# Mutating a nanobody against a bacterial GCN5 N-acetyltransferase

Target, a bacterial GCN5 N-acetyltransferase (possibly a single domain): MALTIHQGYLPGCIGRIVELHARYYRESTGFGLPFESKVARELAAFCDAFDGERDGLWLALRDGRIEVSIAIDGSRAGQDGAHLRWFITSDQLRGTGVGTALLTAARNGAPR

Starting binder, a 112-residue nanobody: EVQLVESGGGLVQAGGSLRLSCVASGITSRNGQMAWYRQPPGNERDWVATIHDEITLYADSVKGRFTVSRDNAKNTLYLQMNSLEPEDTATYYCWDFSTDIWGQGTLVTVSS

Folding the sequences together gives this model.
């Protein structure tokens, strides 16, 4: 029942975040493989190059499964500023306010 | 081809209000993530507000004063800015996650 917030990479998070994006955008907009592939490539690159001084990744889990993600991507800070990216919420948690809780954790830089 | 066009910027006195618009053409993402960023003169681009589906998120500096919303029928993202302060002076940019496309920006100047 209660959500757990995790800061940083967890094994399987890349695949799960991509899945959540693919399902959401297919249902909402009809996006297919090209979009899913783009999210997968960019998220993997973000995780590979992750720099705790500029970047952040926060995950919300329910029953051991990631249902919400949010990231701060600082790789382009000098040009485009830090981006709030890979923000996605599962259908089960949509409208529950969990995104706000996750953003609060992200801003404090120290999820508890 | 995807294009975002911001409008509604201008000169306003402190305490005033403005409503910014971002019209999307060529984008088919419905309810997908879109955001407002701003770049104060001589500074880096900062996140302002995000909308994804029904979820809205705000930077602390604008909470309670700014409201992000969208009208999918018009492919338009809005930013209602109330109680404007000189520190809100910036070029405001619209960003679409699914395409990673930025608008060219609209300048807001808040005089004291």
């Amino acid at each position: 029942m209660a959500l757990t917030i995790h800061q940083g990479y967890l094994p399987g998070c890349i695949g799960r975040i991509v899945e959540l994006h693919a399902r959401y955008y297919r249902e909402s907009t009809g996006f297919g493989l090209p979009f899913e592939s783009k999210v997968a490539r960019e998220l993997a690159a973000f995780c590979d190059a992750f720099d705790g001084e500029r970047d952040g990744l926060w995950l919300a889990l329910r029953d051991g499964r990631i249902e919400v993600s949010i990231a701060i991507d600082g790789s382009r800070a000098g040009q485009d500023g830090a981006h709030l990216r890979w923000f996605i919420t599962s259908d089960q948690l949509r409208g529950t306010g969990v995104g706000t809780a996750l953003l609060t954790a992200a801003r404090n830089g120290a999820p508890r | 081809e995807v294009q975002l066009v911001e409008s509604g910027g201008g000169l306003v006195q402190a305490g005033g209000s403005l409503r910014l618009s971002c019209v999307a053409s060529g984008i088919t993402s419905r309810n997908g993530q879109m955001a407002w960023y701003r770049q104060p003169p001589g500074n880096e681009r900062d996140w302002v507000a995000t909308i994804h589906d029904e979820i809205t998120l705000y930077a602390d500096s604008v909470k309670g004063r700014f409201t992000v919303s969208r009208d999918n029928a018009k492919n338009t993202l809005y930013l209602q800015m109330n109680s404007l302060e000189p520190e809100d002076t910036a070029t405001y940019y619209c960003w679409d996650f699914s395409t990673d496309i930025w608008g060219q920006g609209t300048l807001v100047t808040v005089s004291s």

On the target, the site spans helices bearing Tyr24, Tyr25, Phe35 and Leu103, a strand bearing His83 and Leu84, and loops bearing Phe87 and Arg94. The nanobody meets it with all three CDR loops and part of its framework. Numbering is sequential along each chain, not by an antibody scheme.

Every structure and every change in binding described here is computed, and none has been confirmed by measurement. Each round mutates the parent sequence, the best binder so far, and is compared with it. Mutations are carried forward only where stated.

## Round 1: p.Asp53Ser + p.Leu57Phe

In CDR2, Asp53 forms a salt bridge with target Arg94, and Leu57 rests against target Phe87 and Leu103. The predicted effect of replacing both is negative. Ser53 only grazes the target. Phe57 additionally reaches target Leu84, but binder Tyr37 and Trp47 lose their hold on that residue, possibly crowded by the ring.

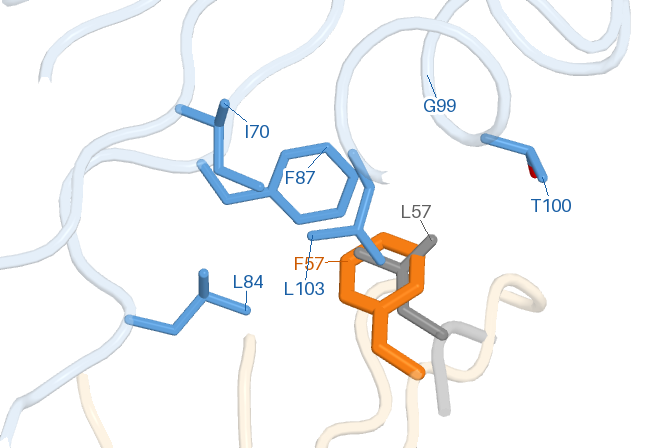
p.Leu57Phe near target Leu84, Phe87 and Leu103, with the old side chain gray, the new one orange and target residues blue. Each close-up shows one of several predicted models, with close polar atoms joined by dashes; the description keeps to bonds found in a majority of the models.

## Round 2: p.Ala59Leu

Ala59 of CDR2 brushes target Arg107. With leucine there, predicted affinity is essentially unchanged. Leu59 finds no lasting contact, suggesting a peripheral position.

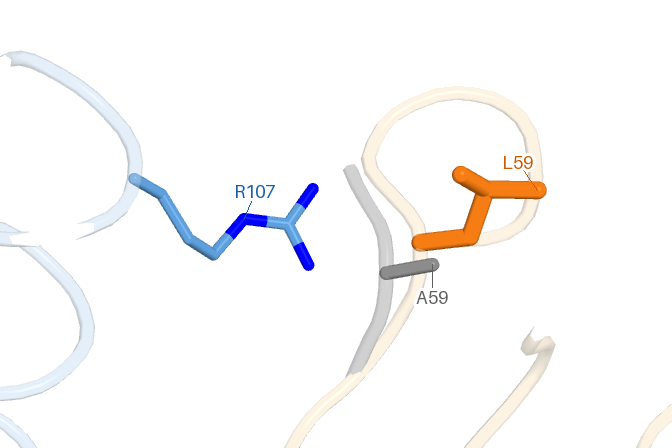
p.Ala59Leu beside target Arg107.

## Round 3: p.Leu57Gly + p.Ala59Gln

Leu57 meets target Phe87 and Leu103, while Ala59 skirts target Arg107. Predicted affinity falls sharply, and the variant cannot be placed reliably. Stripping the side chain from a hydrophobic contact at position 57 is the likelier cause, though it is not tested alone.

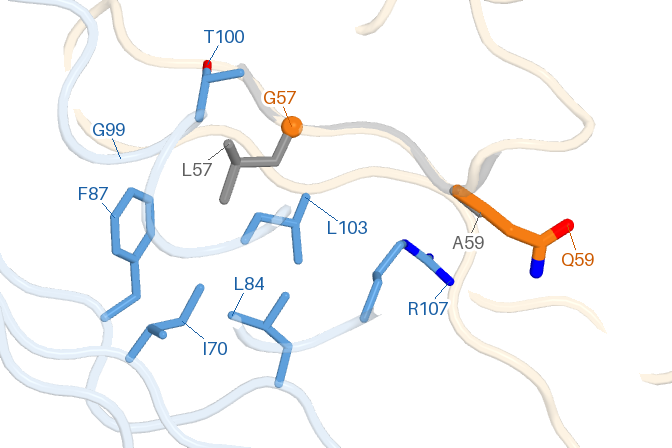
p.Leu57Gly and p.Ala59Gln overlaid on the parent's pose, with target Phe87, Leu103 and Arg107.

## Round 4: p.Asn31Gly + p.Gly32Ala + p.His52Leu

In CDR1, the Asn31 backbone hydrogen-bonds to target Tyr24, and Gly32 lies lightly against target Tyr24 and Tyr25. His52 of CDR2 contacts target Tyr24, Phe87 and Ile88 and bonds to the Phe87 backbone. The combination is computed to be strongly unfavorable. No dependable binding mode emerges, so contacts cannot identify the cause; moving a glycine may reshape CDR1.

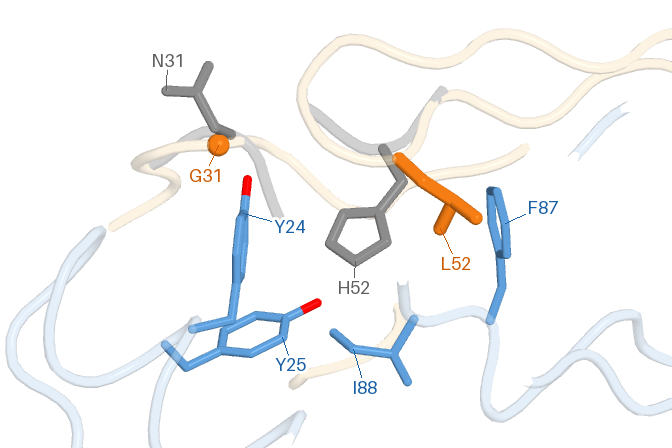
p.His52Leu and p.Asn31Gly overlaid on the parent's pose, with target Tyr24, Tyr25, Phe87 and Ile88.

## Round 5: p.Asp53Leu + p.Leu57Gln

Asp53 pairs with target Arg94, and Leu57 covers target Phe87 and Leu103. This variant scores far below the parent sequence, and its placement is uncertain. Losing the charge pair, putting a polar amide against hydrophobic residues, or both could be responsible.

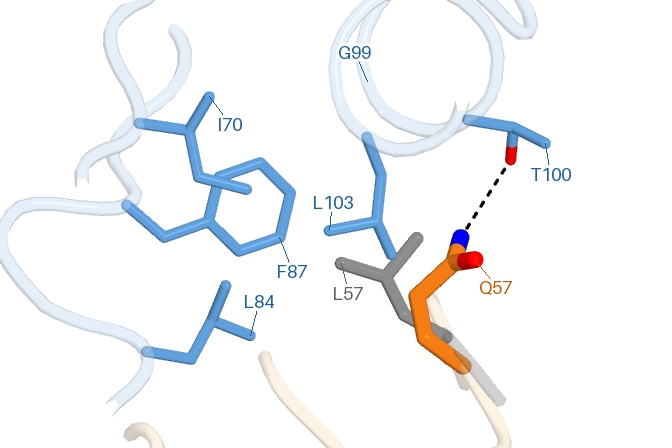
p.Leu57Gln near target Phe87 and Leu103.

## Round 6: p.Ile55Asp

Ile55 of CDR2 leans on target Phe87. Predicted affinity rises with aspartate, and the variant becomes the parent sequence. Asp55 keeps that contact and adds hydrogen bonds to target Thr89 and the Gly95 backbone, polar partners that isoleucine's side chain cannot satisfy. Binder Leu57 and Asp60 also reach target Gly99 and Arg107, respectively, although His52 loses its backbone bond.

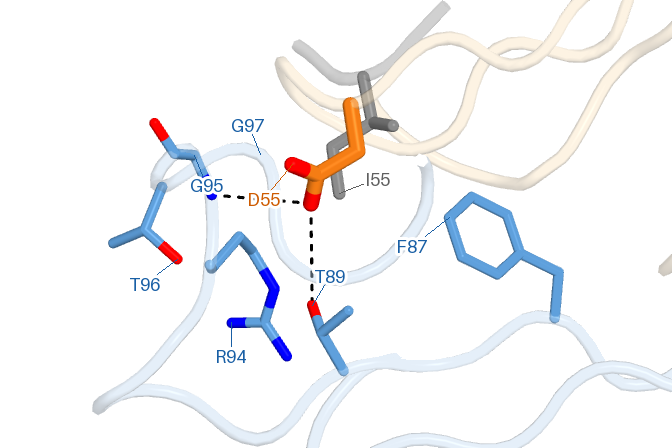
p.Ile55Asp among target Phe87, Thr89 and Gly95.

## Round 7: p.Asn31Arg + p.Ser98Thr

Asn31 bonds through its backbone to target Tyr24, and Ser98 of CDR3 touches target Tyr25 and Phe31. The predicted effect is neutral. Arg31 retains the bond, which needs no particular side chain, and lies along Tyr24, while Thr98 also reaches target Phe35. The added contact brings no evident gain.

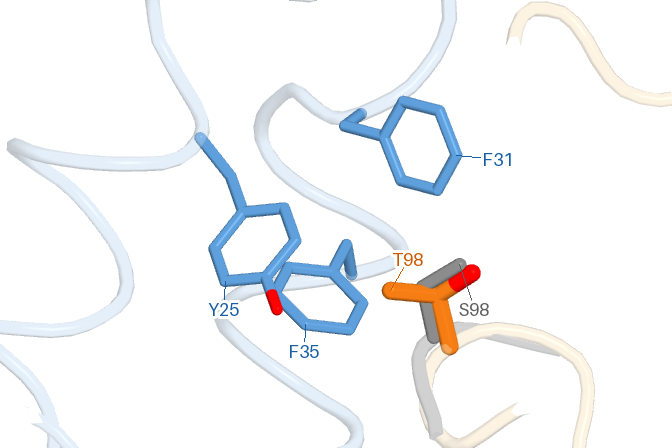
p.Ser98Thr beside target Tyr25, Phe31 and Phe35.

## Round 8: p.Gly32Met

Gly32 makes only glancing contact with target Tyr24 and Tyr25. Methionine is computed to be unfavorable. It gains little contact itself, and neighboring Gln33 loses its hydrogen bonds to target Tyr25 and Leu84. The loop may need glycine's small size or backbone freedom.

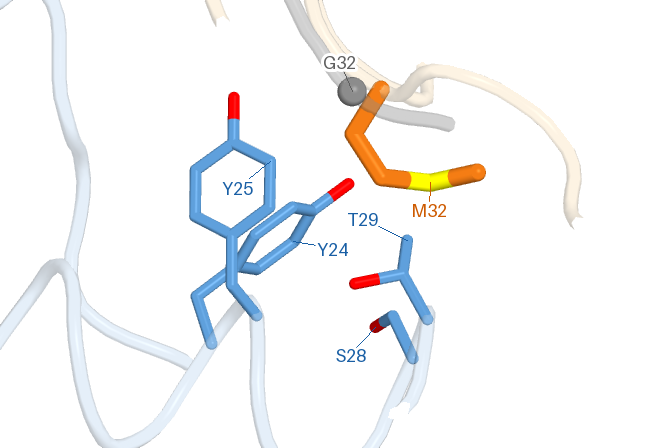
p.Gly32Met near target Tyr24 and Tyr25.

## Round 9: p.Arg30Leu + p.Asn31Leu + p.Asp55Gln

Arg30 of CDR1 now only skims the target, Asn31 bonds to target Tyr24, and Asp55 bonds to target Thr89 and Gly95. Predicted affinity falls. Leu30 has no stable partner, and Leu31 keeps the backbone bond while touching target Ser28. Gln55 holds Thr89 but not Gly95, a plausible source of the decline.

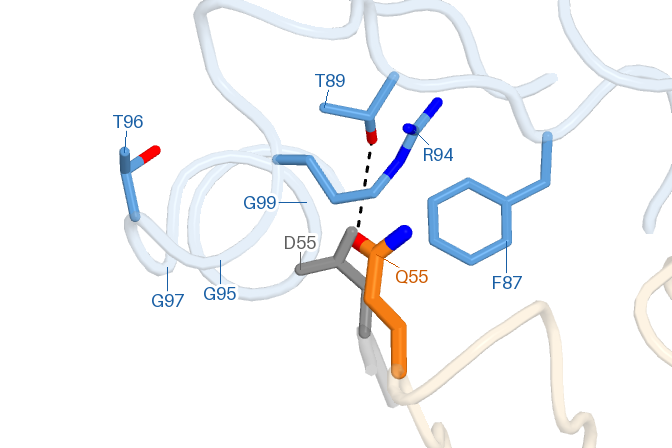
p.Asp55Gln among target Phe87, Thr89 and Gly95.

## Round 10: p.Ser29Tyr + p.Ser98Pro

Ser29 of CDR1 has no persistent contact in the current parent, whereas Ser98 meets target Tyr25 and Phe31. The predicted effect is positive, and both mutations are kept. Tyr29 reaches target Phe31, and Pro98 preserves serine's contacts. Aromatic packing and a stiffer CDR3 may each help, but their shares cannot be separated.

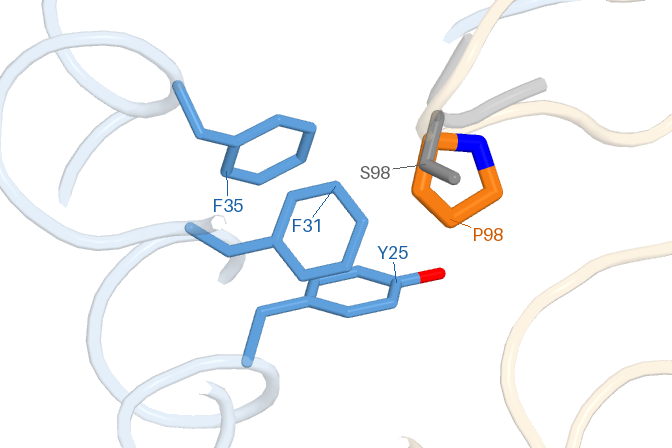
p.Ser98Pro against target Tyr25, Phe31 and Phe35.

## Round 11: p.Glu54Thr + p.Pro98Met

Glu54 of CDR2 grazes target Gly95, and Pro98 sits against target Tyr25 and Phe31. The variant scores below the parent sequence. Thr54 remains marginal, while Met98 extends to target Phe35. Contacts do not explain the decline, though losing proline's rigidity might.

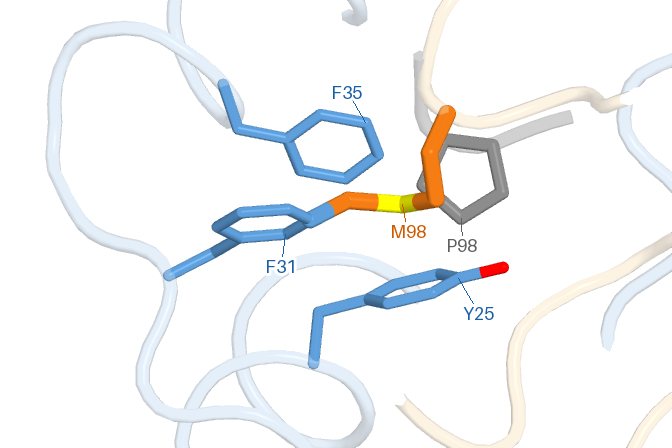
p.Pro98Met against target Tyr25, Phe31 and Phe35.

## Round 12: p.Arg30Gly + p.Asp55Leu

Arg30 brushes target Tyr24, while Asp55 touches target Phe87 and bonds to the Gly95 backbone. The predicted effect is strongly negative. Gly30 makes little contact. Leu55 meets target Phe87 and Gly99 but cannot form the hydrogen bond, and binder Trp47 loses target Leu84 and Leu103. The missing bond probably contributes.

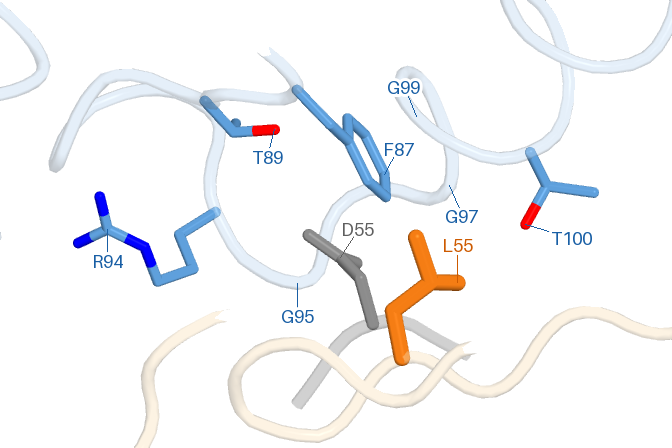
p.Asp55Leu near target Phe87, Gly95 and Gly99.

## Round 13: p.Leu57Arg

Leu57 nestles among target Phe87, Gly99, Thr100 and Leu103. Arginine is computed to be highly unfavorable, and no trustworthy complex results. This single mutation suggests that the largely nonpolar patch cannot accommodate a long, charged side chain.

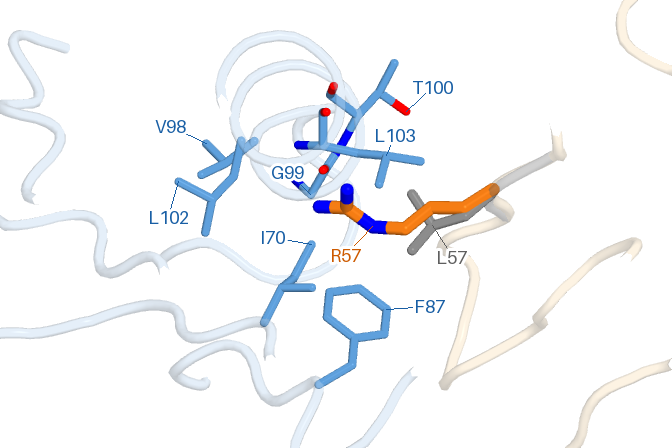
p.Leu57Arg overlaid on the parent's pose, with target Phe87, Gly99, Thr100 and Leu103.

## Round 14: p.Thr50Val + p.Trp95Phe

Thr50 of CDR2 lightly touches target Leu84 and Phe87, and Trp95 of CDR3 grazes target His83 and Leu84. Predicted affinity falls steeply. Val50 contacts target Phe87 and Leu103, and Phe95 meets target His83, but binder Tyr37 loses His83 and binder Glu44 leaves target Gly78 and Gly81. The original residues may help position the framework.

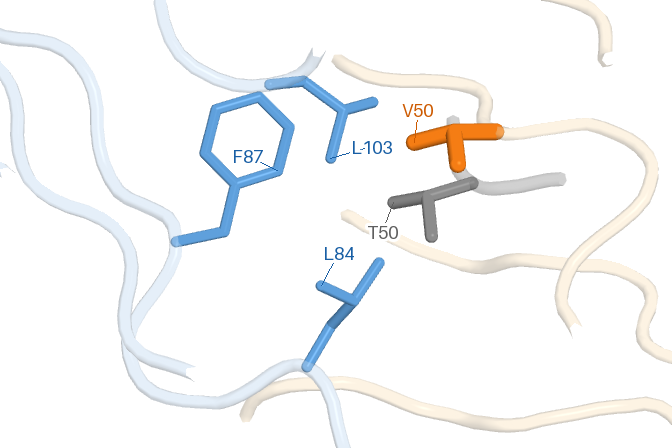
p.Thr50Val near target Leu84, Phe87 and Leu103.

## Round 15: p.Arg30Ser + p.His52Leu + p.Ala59Leu

Arg30 and Ala59 skim target Tyr24 and Arg107, respectively. His52 lies among target Tyr24, Phe87 and Ile88, bonded again to the Phe87 backbone. The trio is computed to be favorable and enters the parent sequence. Ser30 and Leu59 stay peripheral, binder Leu57 gains target Leu84, and Asp53 loses its salt bridge.

Leu52 keeps histidine's hydrophobic neighbors and plausibly suits them better, although no variant isolates it. Its presence here suggests that the CDR1 mutations, or the different background, caused the decline in round 4.

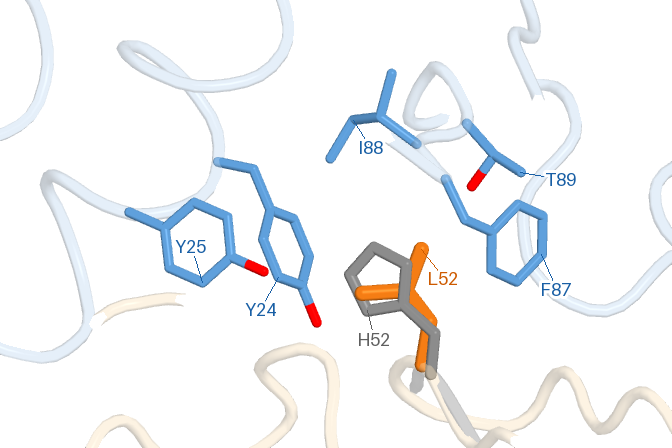
p.His52Leu among target Tyr24, Phe87 and Ile88.

## Round 16: p.Asp53Gly

Asp53 now touches target Arg94 without a salt bridge. The variant scores level with the parent sequence. Gly53 instead bonds through its backbone to target Tyr24, so the aspartate appears dispensable in this background.

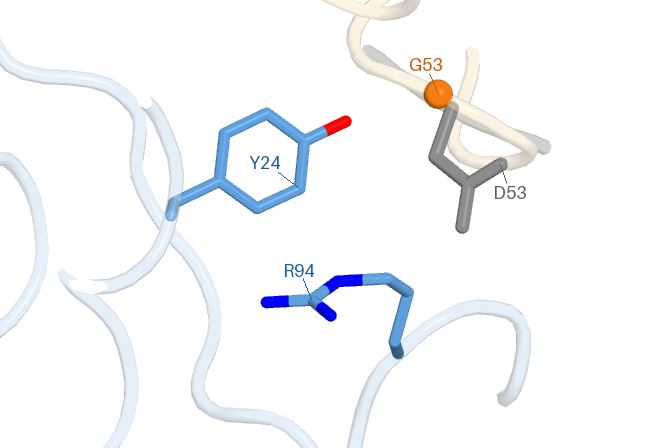
p.Asp53Gly near target Tyr24 and Arg94.

## Round 17: p.Leu52Met + p.Leu57His + p.Pro98Met

Leu52 contacts target Tyr24, Phe87 and Ile88; Leu57, target Leu84, Phe87, Gly99 and Leu103; and Pro98, target Tyr25 and Phe35. The predicted effect is markedly negative. Met52 retains its neighbors, but Met98 trades Tyr25 for target Phe31. His57 bonds to target Thr100 while losing Leu84 and Gly99. New polar contacts apparently fail to offset the disturbed packing.

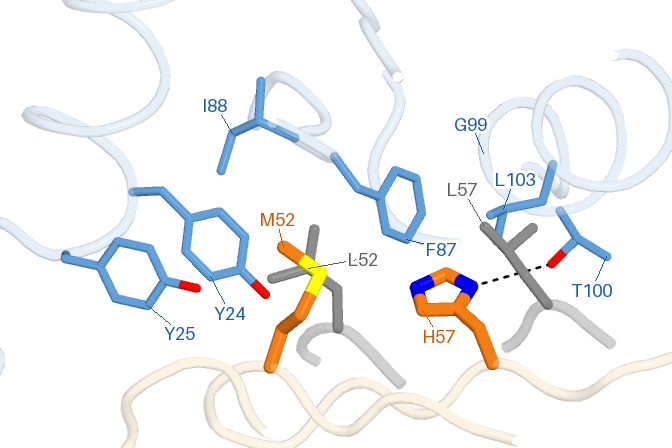
p.Leu57His and p.Leu52Met with target Tyr24, Phe87, Thr100 and Leu103.

## Round 18: p.Gln33Phe + p.Asp53Gly + p.Asp55Ile

The backbone of Gln33, in CDR1, bonds to target Tyr25, Asp53 touches target Arg94, and Asp55 bonds to target Gly95. Predicted affinity falls a long way, leaving no credible docked arrangement. Since Gly53 alone is neutral, suspicion rests on the bulky Phe33 and the reversal of round 6.

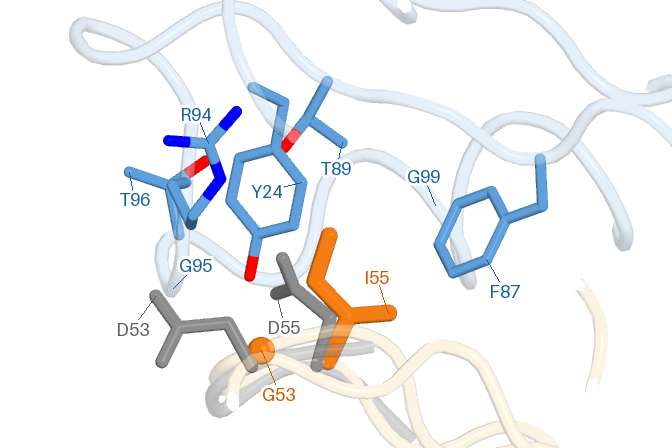
p.Asp55Ile and p.Asp53Gly overlaid on the parent's pose, with target Phe87, Arg94 and Gly95.

## Round 19: p.Asp55Trp

Asp55 contacts target Phe87 and bonds to the Gly95 backbone. Tryptophan scores below it. The indole spreads over target Val68, Phe87, Thr89 and Gly99, but the Gly95 bond disappears, binder Thr56 loses its bond to target Thr100, and Leu57 leaves Phe87. Added bulk seems to displace neighbors that already fit.

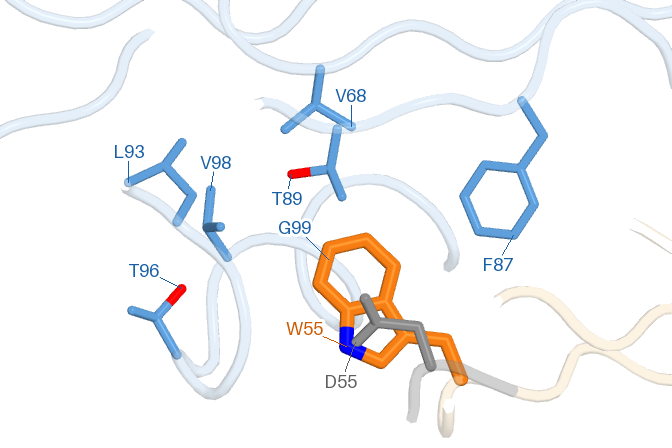
p.Asp55Trp among target Val68, Phe87, Thr89 and Gly99.

## The resulting design

The best design, from round 15, carries p.Ser29Tyr + p.Arg30Ser + p.His52Leu + p.Ile55Asp + p.Ala59Leu + p.Ser98Pro. It scores far above the starting binder, and its predicted interface is moderately confident.

Final sequence: EVQLVESGGGLVQAGGSLRLSCVASGITYSNGQMAWYRQPPGNERDWVATILDEDTLYLDSVKGRFTVSRDNAKNTLYLQMNSLEPEDTATYYCWDFPTDIWGQGTLVTVSS

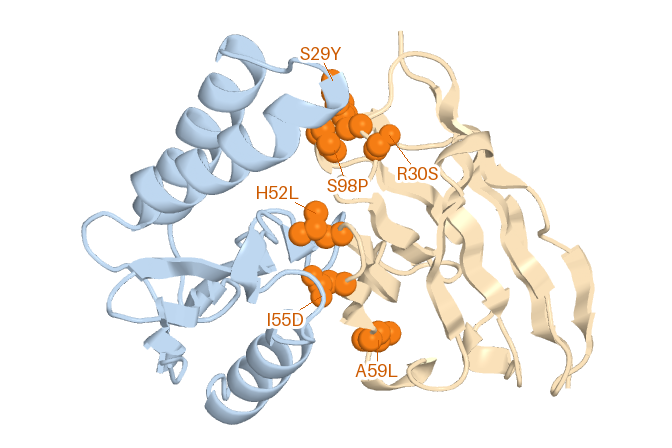
The final complex, with the target pale blue, the binder pale orange and side chains that differ from the start as orange spheres.

## What this target wants

The predictions favor compact hydrophobic side chains around target Phe87, with a short polar group beside them. Binder Leu52 and Leu57 supply the former, and Asp55 supplies the latter by bonding to the Gly95 backbone. Support is firmest for Asp55 and Leu57: every variant replacing either fares worse, including single mutants.

On the target's aromatic face, around Tyr25, Phe31 and Phe35, the models favor binder Tyr29 and Pro98 together, alongside the unvaried Phe97. The backbones of binder Asn31 and Gln33 anchor CDR1, and Gly32 is best retained. Framework residues Tyr37, Glu44, Arg45, Trp47 and Trp102 engage the target from Ala77 to Leu84, while Asp60 pairs with target Arg107; none of these is tested by mutation.

Binder positions 53 and 59 show some tolerance. The predictions argue against charge or polarity at 57, hydrophobic bulk at 55, a large side chain at 32, and changing Thr50 and Trp95 together. Extra contact is a poor guide when it comes at the expense of neighboring interactions.